A lone histidine supplies the only aromatic ring at this site, amid helices bearing aliphatic and charged side chains. The target is a bacterial anti-sigma factor antagonist, and the binder is a 65-residue minibinder.

Target: MVFMLKVHAKKLGNVTVLCLQGQIVNGETKALRDSMNSMLQTSVLILDFSRVTTVDAHGLGVLLELRAQTEENGIRFKLINVSKHLLKVFEITRLDTVFQISSAVEFFPAAASHRAMMQALKSCA

Starting binder: MSEEVREFFKEYKRVLLKIRDPERRRLLRELFREELKHFRENRNDPEAISVSIRDFRGFLRWLAQ

Modelled complex:
């Protein structure tokens, strides 16, 4: 199915990156929720939006739920590679005020962790 | 139409009336129109409709703040 959301988890130490591909929309949010429930043992959860084409109200709701769950569990929740179109939707809805939206470089202060994480993020694309 | 869907429509209308920003009202109306399409397409799958309502409500409550 060309519209199915694919979620691929990559782990590097205490950081988990969810590589998302497709649409985070009605009927496609279960994969993200399921992946997220199994990842609550990480310290940092990063969602890579480089291959996400669309997010609707259901997707925005699931992202808010994920933020609440990660915050409750002390997990840093970050979004990377958010398109300009989607960033505008976040701005209109004020979700940009509660989502940490950054470049991958800003997440990794230690040089060894940074290099390994940058390698993992390249394979998401 | 189920009681859950009727209550969801009421909640949507209440939230829309609270939003004064024209851009946010327009976006919410667009998203709701797509939701109506999904309800029609999935009317024979009540679990899918219930999950969809739950997700949309999270967003509605956020938007109403």
């Amino acid at each position: 199915m060309v519209f199915m959301l694919k979620v691929h988890a990559k782990k590097l130490g205490n950081v988990t990156v969810l590589c998302l591909q497709g649409q985070i929309v009605n009927g496609e949010t279960k994969a993200l929720r399921d992946s997220m429930n199994s990842m609550l043992q990480t310290s940092v959860l990063i969602l890579d939006f480089s291959r996400v084409t669309t997010v609707d109200a259901h997707g925005l709701g699931v992202l808010l739920e994920l933020r609440a769950q990660t915050e409750e569990n002390g997990i840093r929740f970050k979004l990377i590679n958010v398109s300009k179109h989607l960033l505008k939707v976040f701005e209109i809805t004020r979700l940009d005020t509660v989502f940490q939206i950054s470049s991958a470089v800003e997440f990794f202060p230690a040089a060894a962790s940074h290099r390994a994480m940058m390698q993992a993020l390249k394979s998401c694309a | 139409m189920s009681e859950e869907v009727r209550e969801f429509f009421k909640e949507y209308k209440r939230v829309l009336l609270k939003i004064r920003d024209p851009e946010r009202r327009r976006l919410l109306r667009e998203l709701f129109r797509e939701e109506l399409k999904h309800f029609r397409e999935n009317r024979n799958d009540p679990e899918a409709i219930s999950v969809s309502i739950r997700d949309f409500r999270g967003f509605l409550r956020w938007l109403a703040q």

Nothing here is measured in a laboratory: every structure and outcome is a computed prediction. The starting binder has no reliable placement on the target. Each round modifies the best design so far, and substitutions always refer to the binder.

## Round 1: R24F, E35Y, S52N

This variant is predicted to engage the target less strongly than the start. It puts two aromatic rings on binder helix 2 and an amide on helix 3. Neither design docks convincingly, so contacts cannot explain the decline.

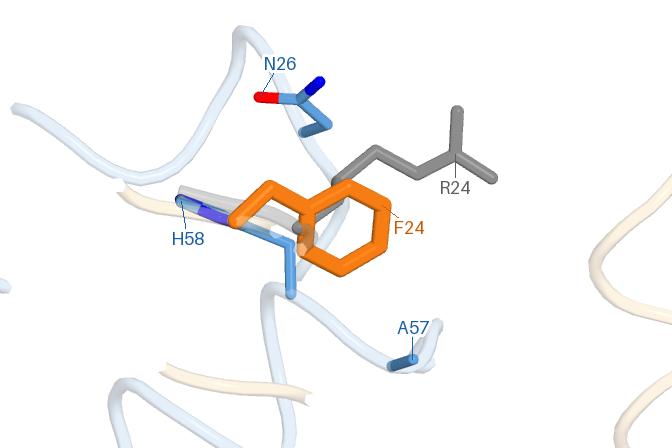
R24F near target Asn26, Ala57 and His58, with the old binder overlaid on the new pose (old side chain gray, new orange, target blue). These views use one predicted model apiece and draw its polar contacts as dashes; a bond that most other predictions lack is treated as absent in the text.

## Round 2: E23W, R24Y, F56Q

Calculations indicate that these substitutions disfavor complex formation. Helix 2 trades two charges for rings and helix 3 loses a ring, but the placement remains too uncertain to interpret.

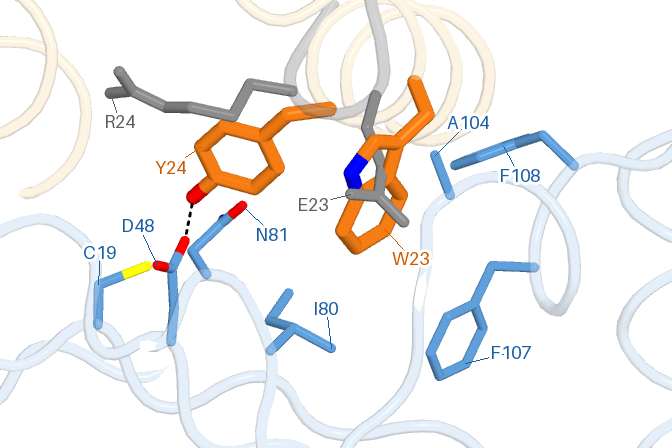
E23W and R24Y, with the old binder overlaid on the new pose, near target residues including Cys19, Phe107 and Phe108.

## Round 3: V51D

Predicted affinity is compromised. Helix 3 gains a carboxylate, with no trustworthy pose to show what it meets. We keep the starting design.

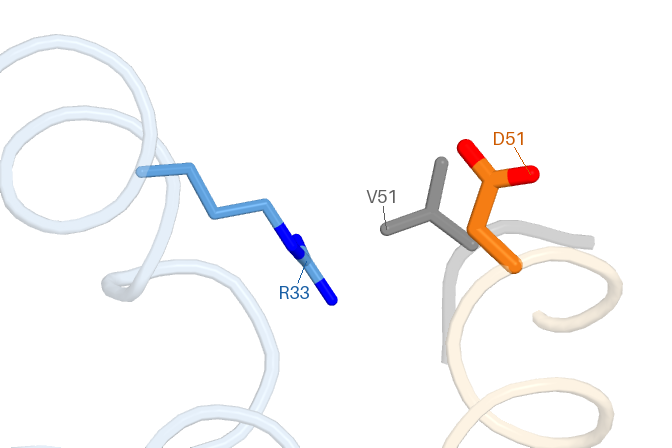
V51D beside target Arg33.

## Round 4: G58V

Against the target, G58V is predicted to perform better than the start. A credible pose appears, with binder Val58 resting on target Gly61 and Leu64. Glycine leaves room on a helix surface, which valine plausibly fills. We carry G58V forward.

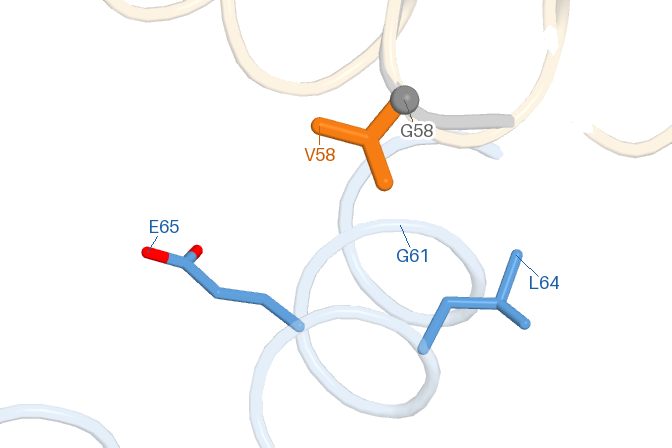
G58V with target Gly61, Leu64 and Glu65.

## Round 5: L63M

The L63M variant is predicted to engage the target far more strongly than the best design so far. Both side chains lie against target Thr93, but binder Phe56 now reaches target His58, and binder Val58 reaches target Glu65. Flexible, unbranched methionine may let helix 3 settle more snugly. L63M stays.

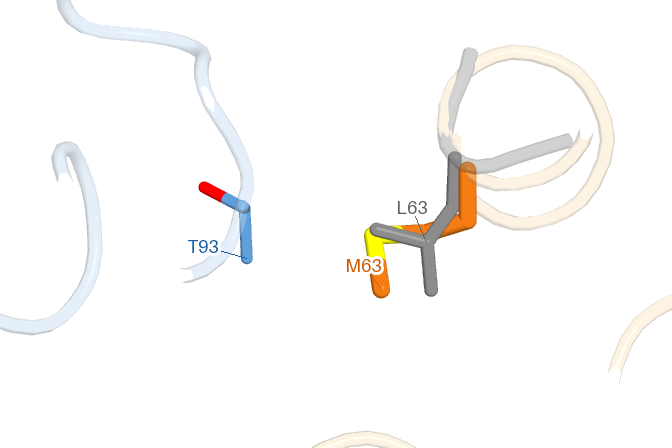
L63M beside target Thr93.

## Round 6: H38Y

Calculations indicate that H38Y is roughly neutral toward complex formation. On helix 2, tyrosine preserves histidine's packing against target Asn26 but loses the hydrogen bond, which apparently matters little. We leave histidine in place.

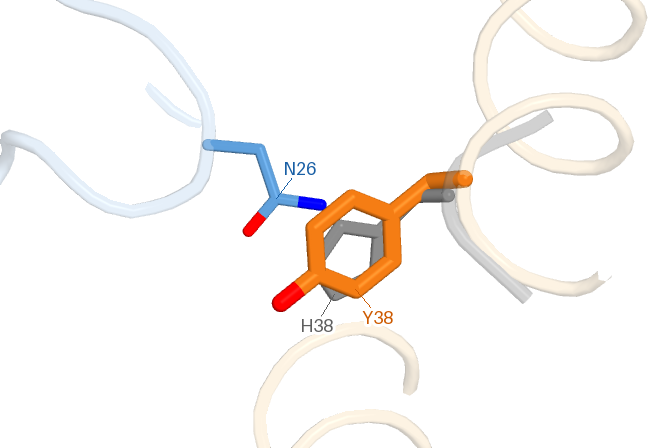
H38Y beside target Asn26.

## Round 7: V51D, D55G

Predicted affinity improves. Binder Val51 had no lasting contact, whereas Asp51 forms a salt bridge with target Arg33 and a backbone hydrogen bond to target His58. Binder Asp55 previously held that bridge, but also lay near the like-charged target Glu65. Gly55 only grazes the surface, and binder Glu35, Ser52 and Phe56 lose contacts with target His58.

Moving the charge may preserve the attraction while relieving repulsion, though neither substitution is isolated in this background. Both go forward, even though V51D hurt the undocked start: context matters.

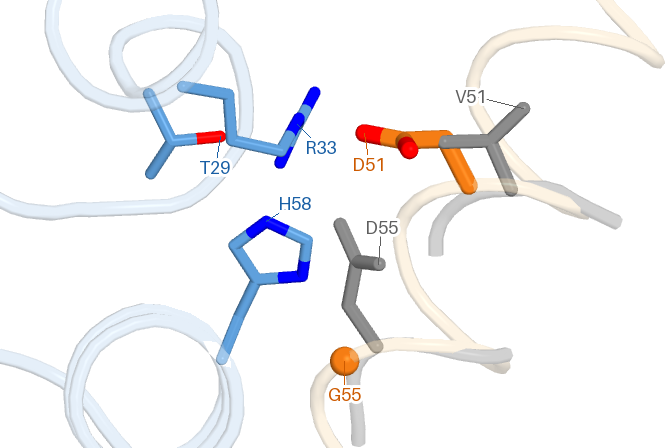
V51D and D55G with target Thr29, Arg33 and His58.

## Round 8: F59H

Against the target, F59H is predicted to perform far worse than the best design so far. Binder Phe59 sits against target Ala57, Leu60 and Thr93, and with histidine the reliable pose disappears. A smaller, polar ring probably suits this largely nonpolar patch poorly.

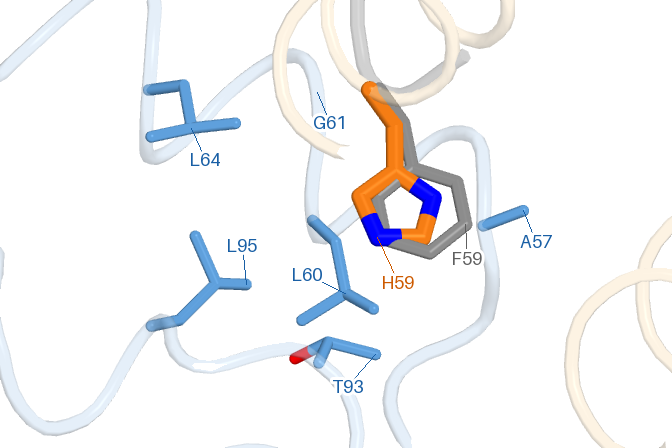
F59H amid target residues including Ala57, Leu60 and Thr93.

## Round 9: W62I

The W62I variant is predicted to engage the target far less strongly. Binder Trp62 covers target Leu64, Arg94, Leu95 and Val98 and hydrogen bonds to the backbone of target Thr93. Isoleucine offers neither a flat ring nor a donor, which may explain why the docking becomes uncertain.

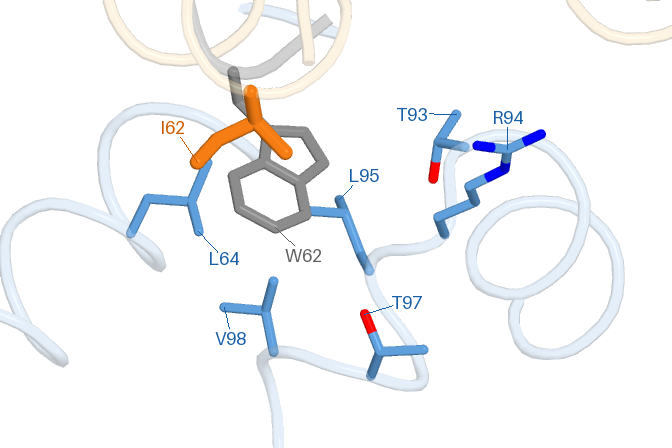
W62I amid target residues including Leu64, Thr93 and Leu95.

## Round 10: Q65L

Calculations indicate that Q65L is about neutral. Neither side chain at the binder's C-terminus keeps steady contact with the target, and we retain glutamine.

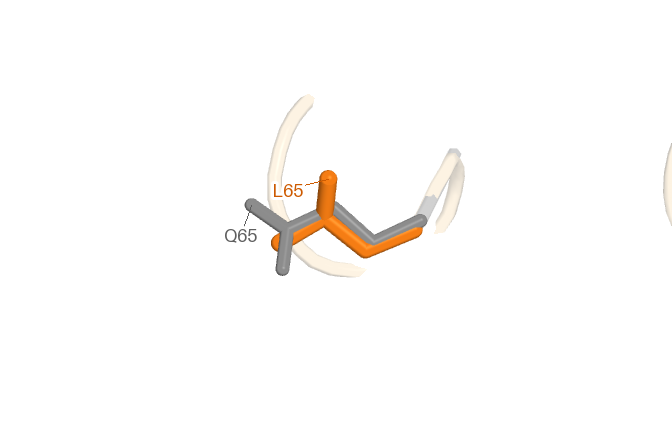
Q65L, with no target residue close enough to draw.

## Round 11: H38F

Predicted affinity is essentially unaltered. Phenylalanine leans on target Asn26 just as histidine does, suggesting that ring polarity is unimportant here. Histidine remains.

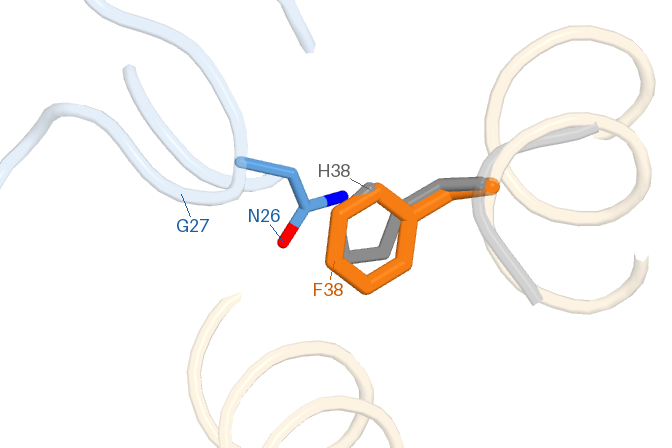
H38F with target Asn26 and Gly27.

## Round 12: L27V, E35D, V58F

Against the target, this variant is predicted to perform worse than the best design so far. Binder Val27 still touches target Ile92, Phe58 keeps valine's partners, and Leu31 gains contact with target Leu60. Shortening binder Glu35 exchanges a hydrogen bond to target Asn26 for one to the target His58 backbone, and brings its charge near target Asp56. Repulsion or a bulky Phe58 could be responsible, but we cannot separate the three substitutions.

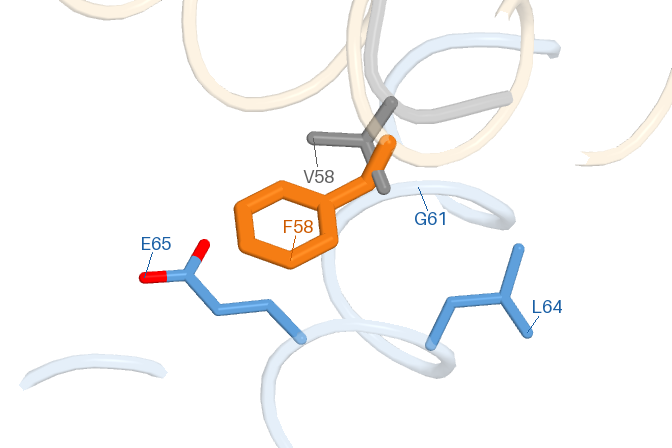
V58F with target Gly61, Leu64 and Glu65.

## Round 13: E23D

The E23D variant is predicted to engage the target about as strongly as the best design so far. The shorter side chain nearly loses touch with target Ile92, while binder Arg24 gains a hydrogen bond to the target Thr93 backbone. These changes may offset each other, and we keep glutamate.

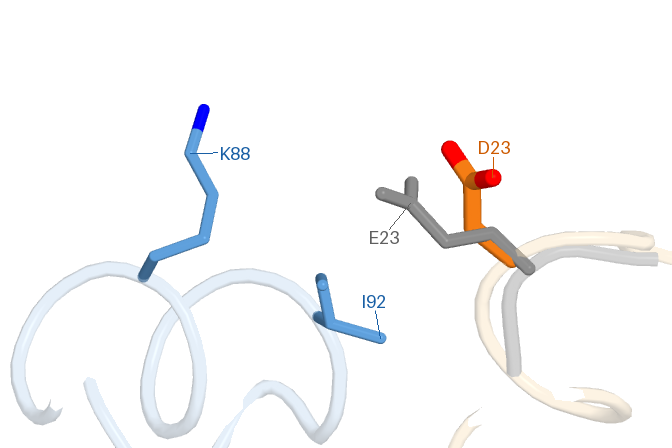
E23D with target Lys88 and Ile92.

## Round 14: F56T, W62V

Calculations indicate that this pair disfavors complex formation. Binder Thr56 preserves contact with target Ala57, but Val62 retains only target Leu64 and loses the backbone hydrogen bond. New packing by binder Leu27, Leu31 and Phe32 apparently fails to compensate. The result echoes W62I, although F56T may contribute.

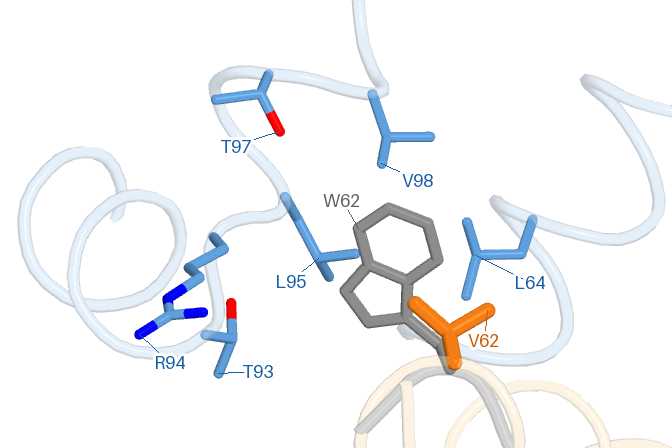
W62V amid target residues including Leu64, Thr93 and Leu95.

## Round 15: R24Y

Predicted affinity is severely compromised. Binder Arg24 packs against target Ile92 and Arg94, despite the latter's like charge, and hydrogen bonds to the Ile92 backbone. Tyrosine instead touches target Ile92 and Thr93 and bonds to the Thr93 backbone. Arginine's flexible reach may matter, but these contacts do not readily explain so large a loss.

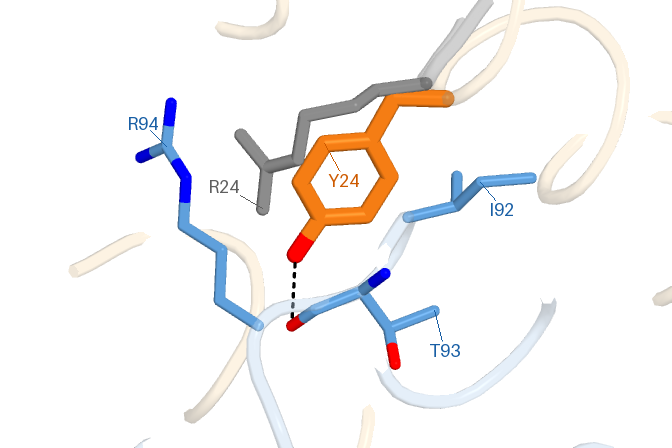
R24Y with target Ile92, Thr93 and Arg94.

## Round 16: H38Y, S52A, W62H

Against the target, this variant is predicted to perform better than the best design so far. Binder Tyr38 still rests on target Asn26. Ala52 gives up serine's hydrogen bonds to target Asn26 and His58, though alanine generally stabilizes helices. Binder His62 loses target Arg94 and Val98 but retains Leu64, Leu95 and the bond to the Thr93 backbone.

Histidine shares tryptophan's ring NH, which isoleucine and valine lack, so that donor may matter more than size. No single substitution can claim the gain, and all three go forward.

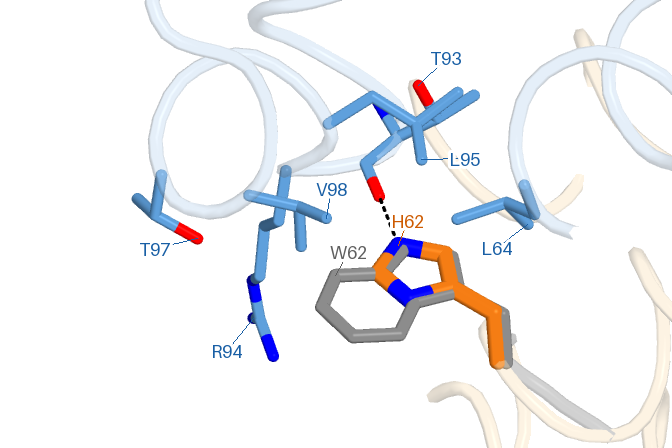
W62H amid target residues including Leu64, Thr93 and Leu95.

## Round 17: F59Y

The F59Y variant is predicted to engage the target far less strongly than the best design so far. Tyrosine keeps phenylalanine's partners, target Ala57, Leu60 and Thr93, so the contacts alone offer no explanation. Together with F59H, the result suggests that polar groups are costly to bury here.

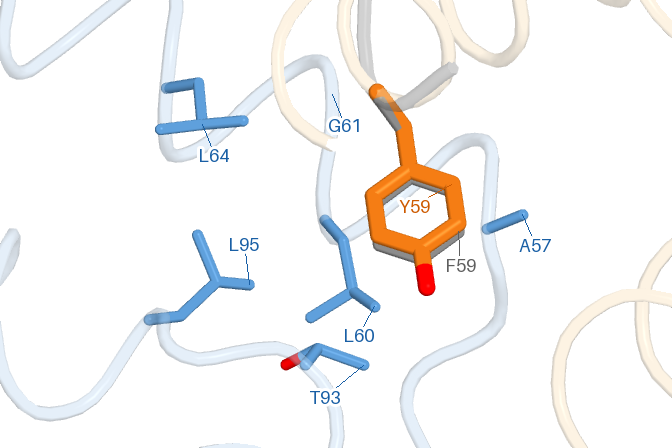
F59Y amid target residues including Ala57, Leu60 and Thr93.

## What the target asks of a binder

The best design overall comes from round 16 and carries H38Y, V51D, S52A, D55G, G58V, W62H and L63M. It has a confidently modelled interface and is predicted to bind far better than the start.

Final binder: MSEEVREFFKEYKRVLLKIRDPERRRLLRELFREELKYFRENRNDPEAISDAIRGFRVFLRHMAQ

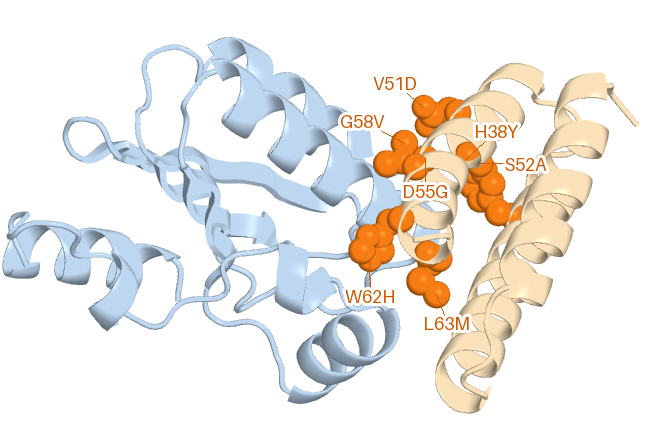
The final complex, with the target pale blue, the binder pale orange and side chains that differ from the start as orange spheres.

The predictions favor a largely nonpolar face on binder helix 3: valine at 58 over target Gly61 and Leu64, phenylalanine at 59 against target Ala57, Leu60 and Thr93, and methionine at 63 beside target Thr93. At binder position 62, they favor a ring able to donate a hydrogen bond to the target Thr93 backbone. Aspartate at 51, paired with glycine at 55, complements target Arg33.

On binder helix 2, the predictions favor keeping Arg24 against target Ile92, with binder Leu27 and Leu31 extending the packing. Binder positions 23, 38 and 65 tolerate the alternatives tried. The substitutions to avoid are polar rings at 59, branched aliphatic side chains at 62 and tyrosine at 24. More tentatively, the predictions discourage placing negative charge close to target Asp56 or Glu65.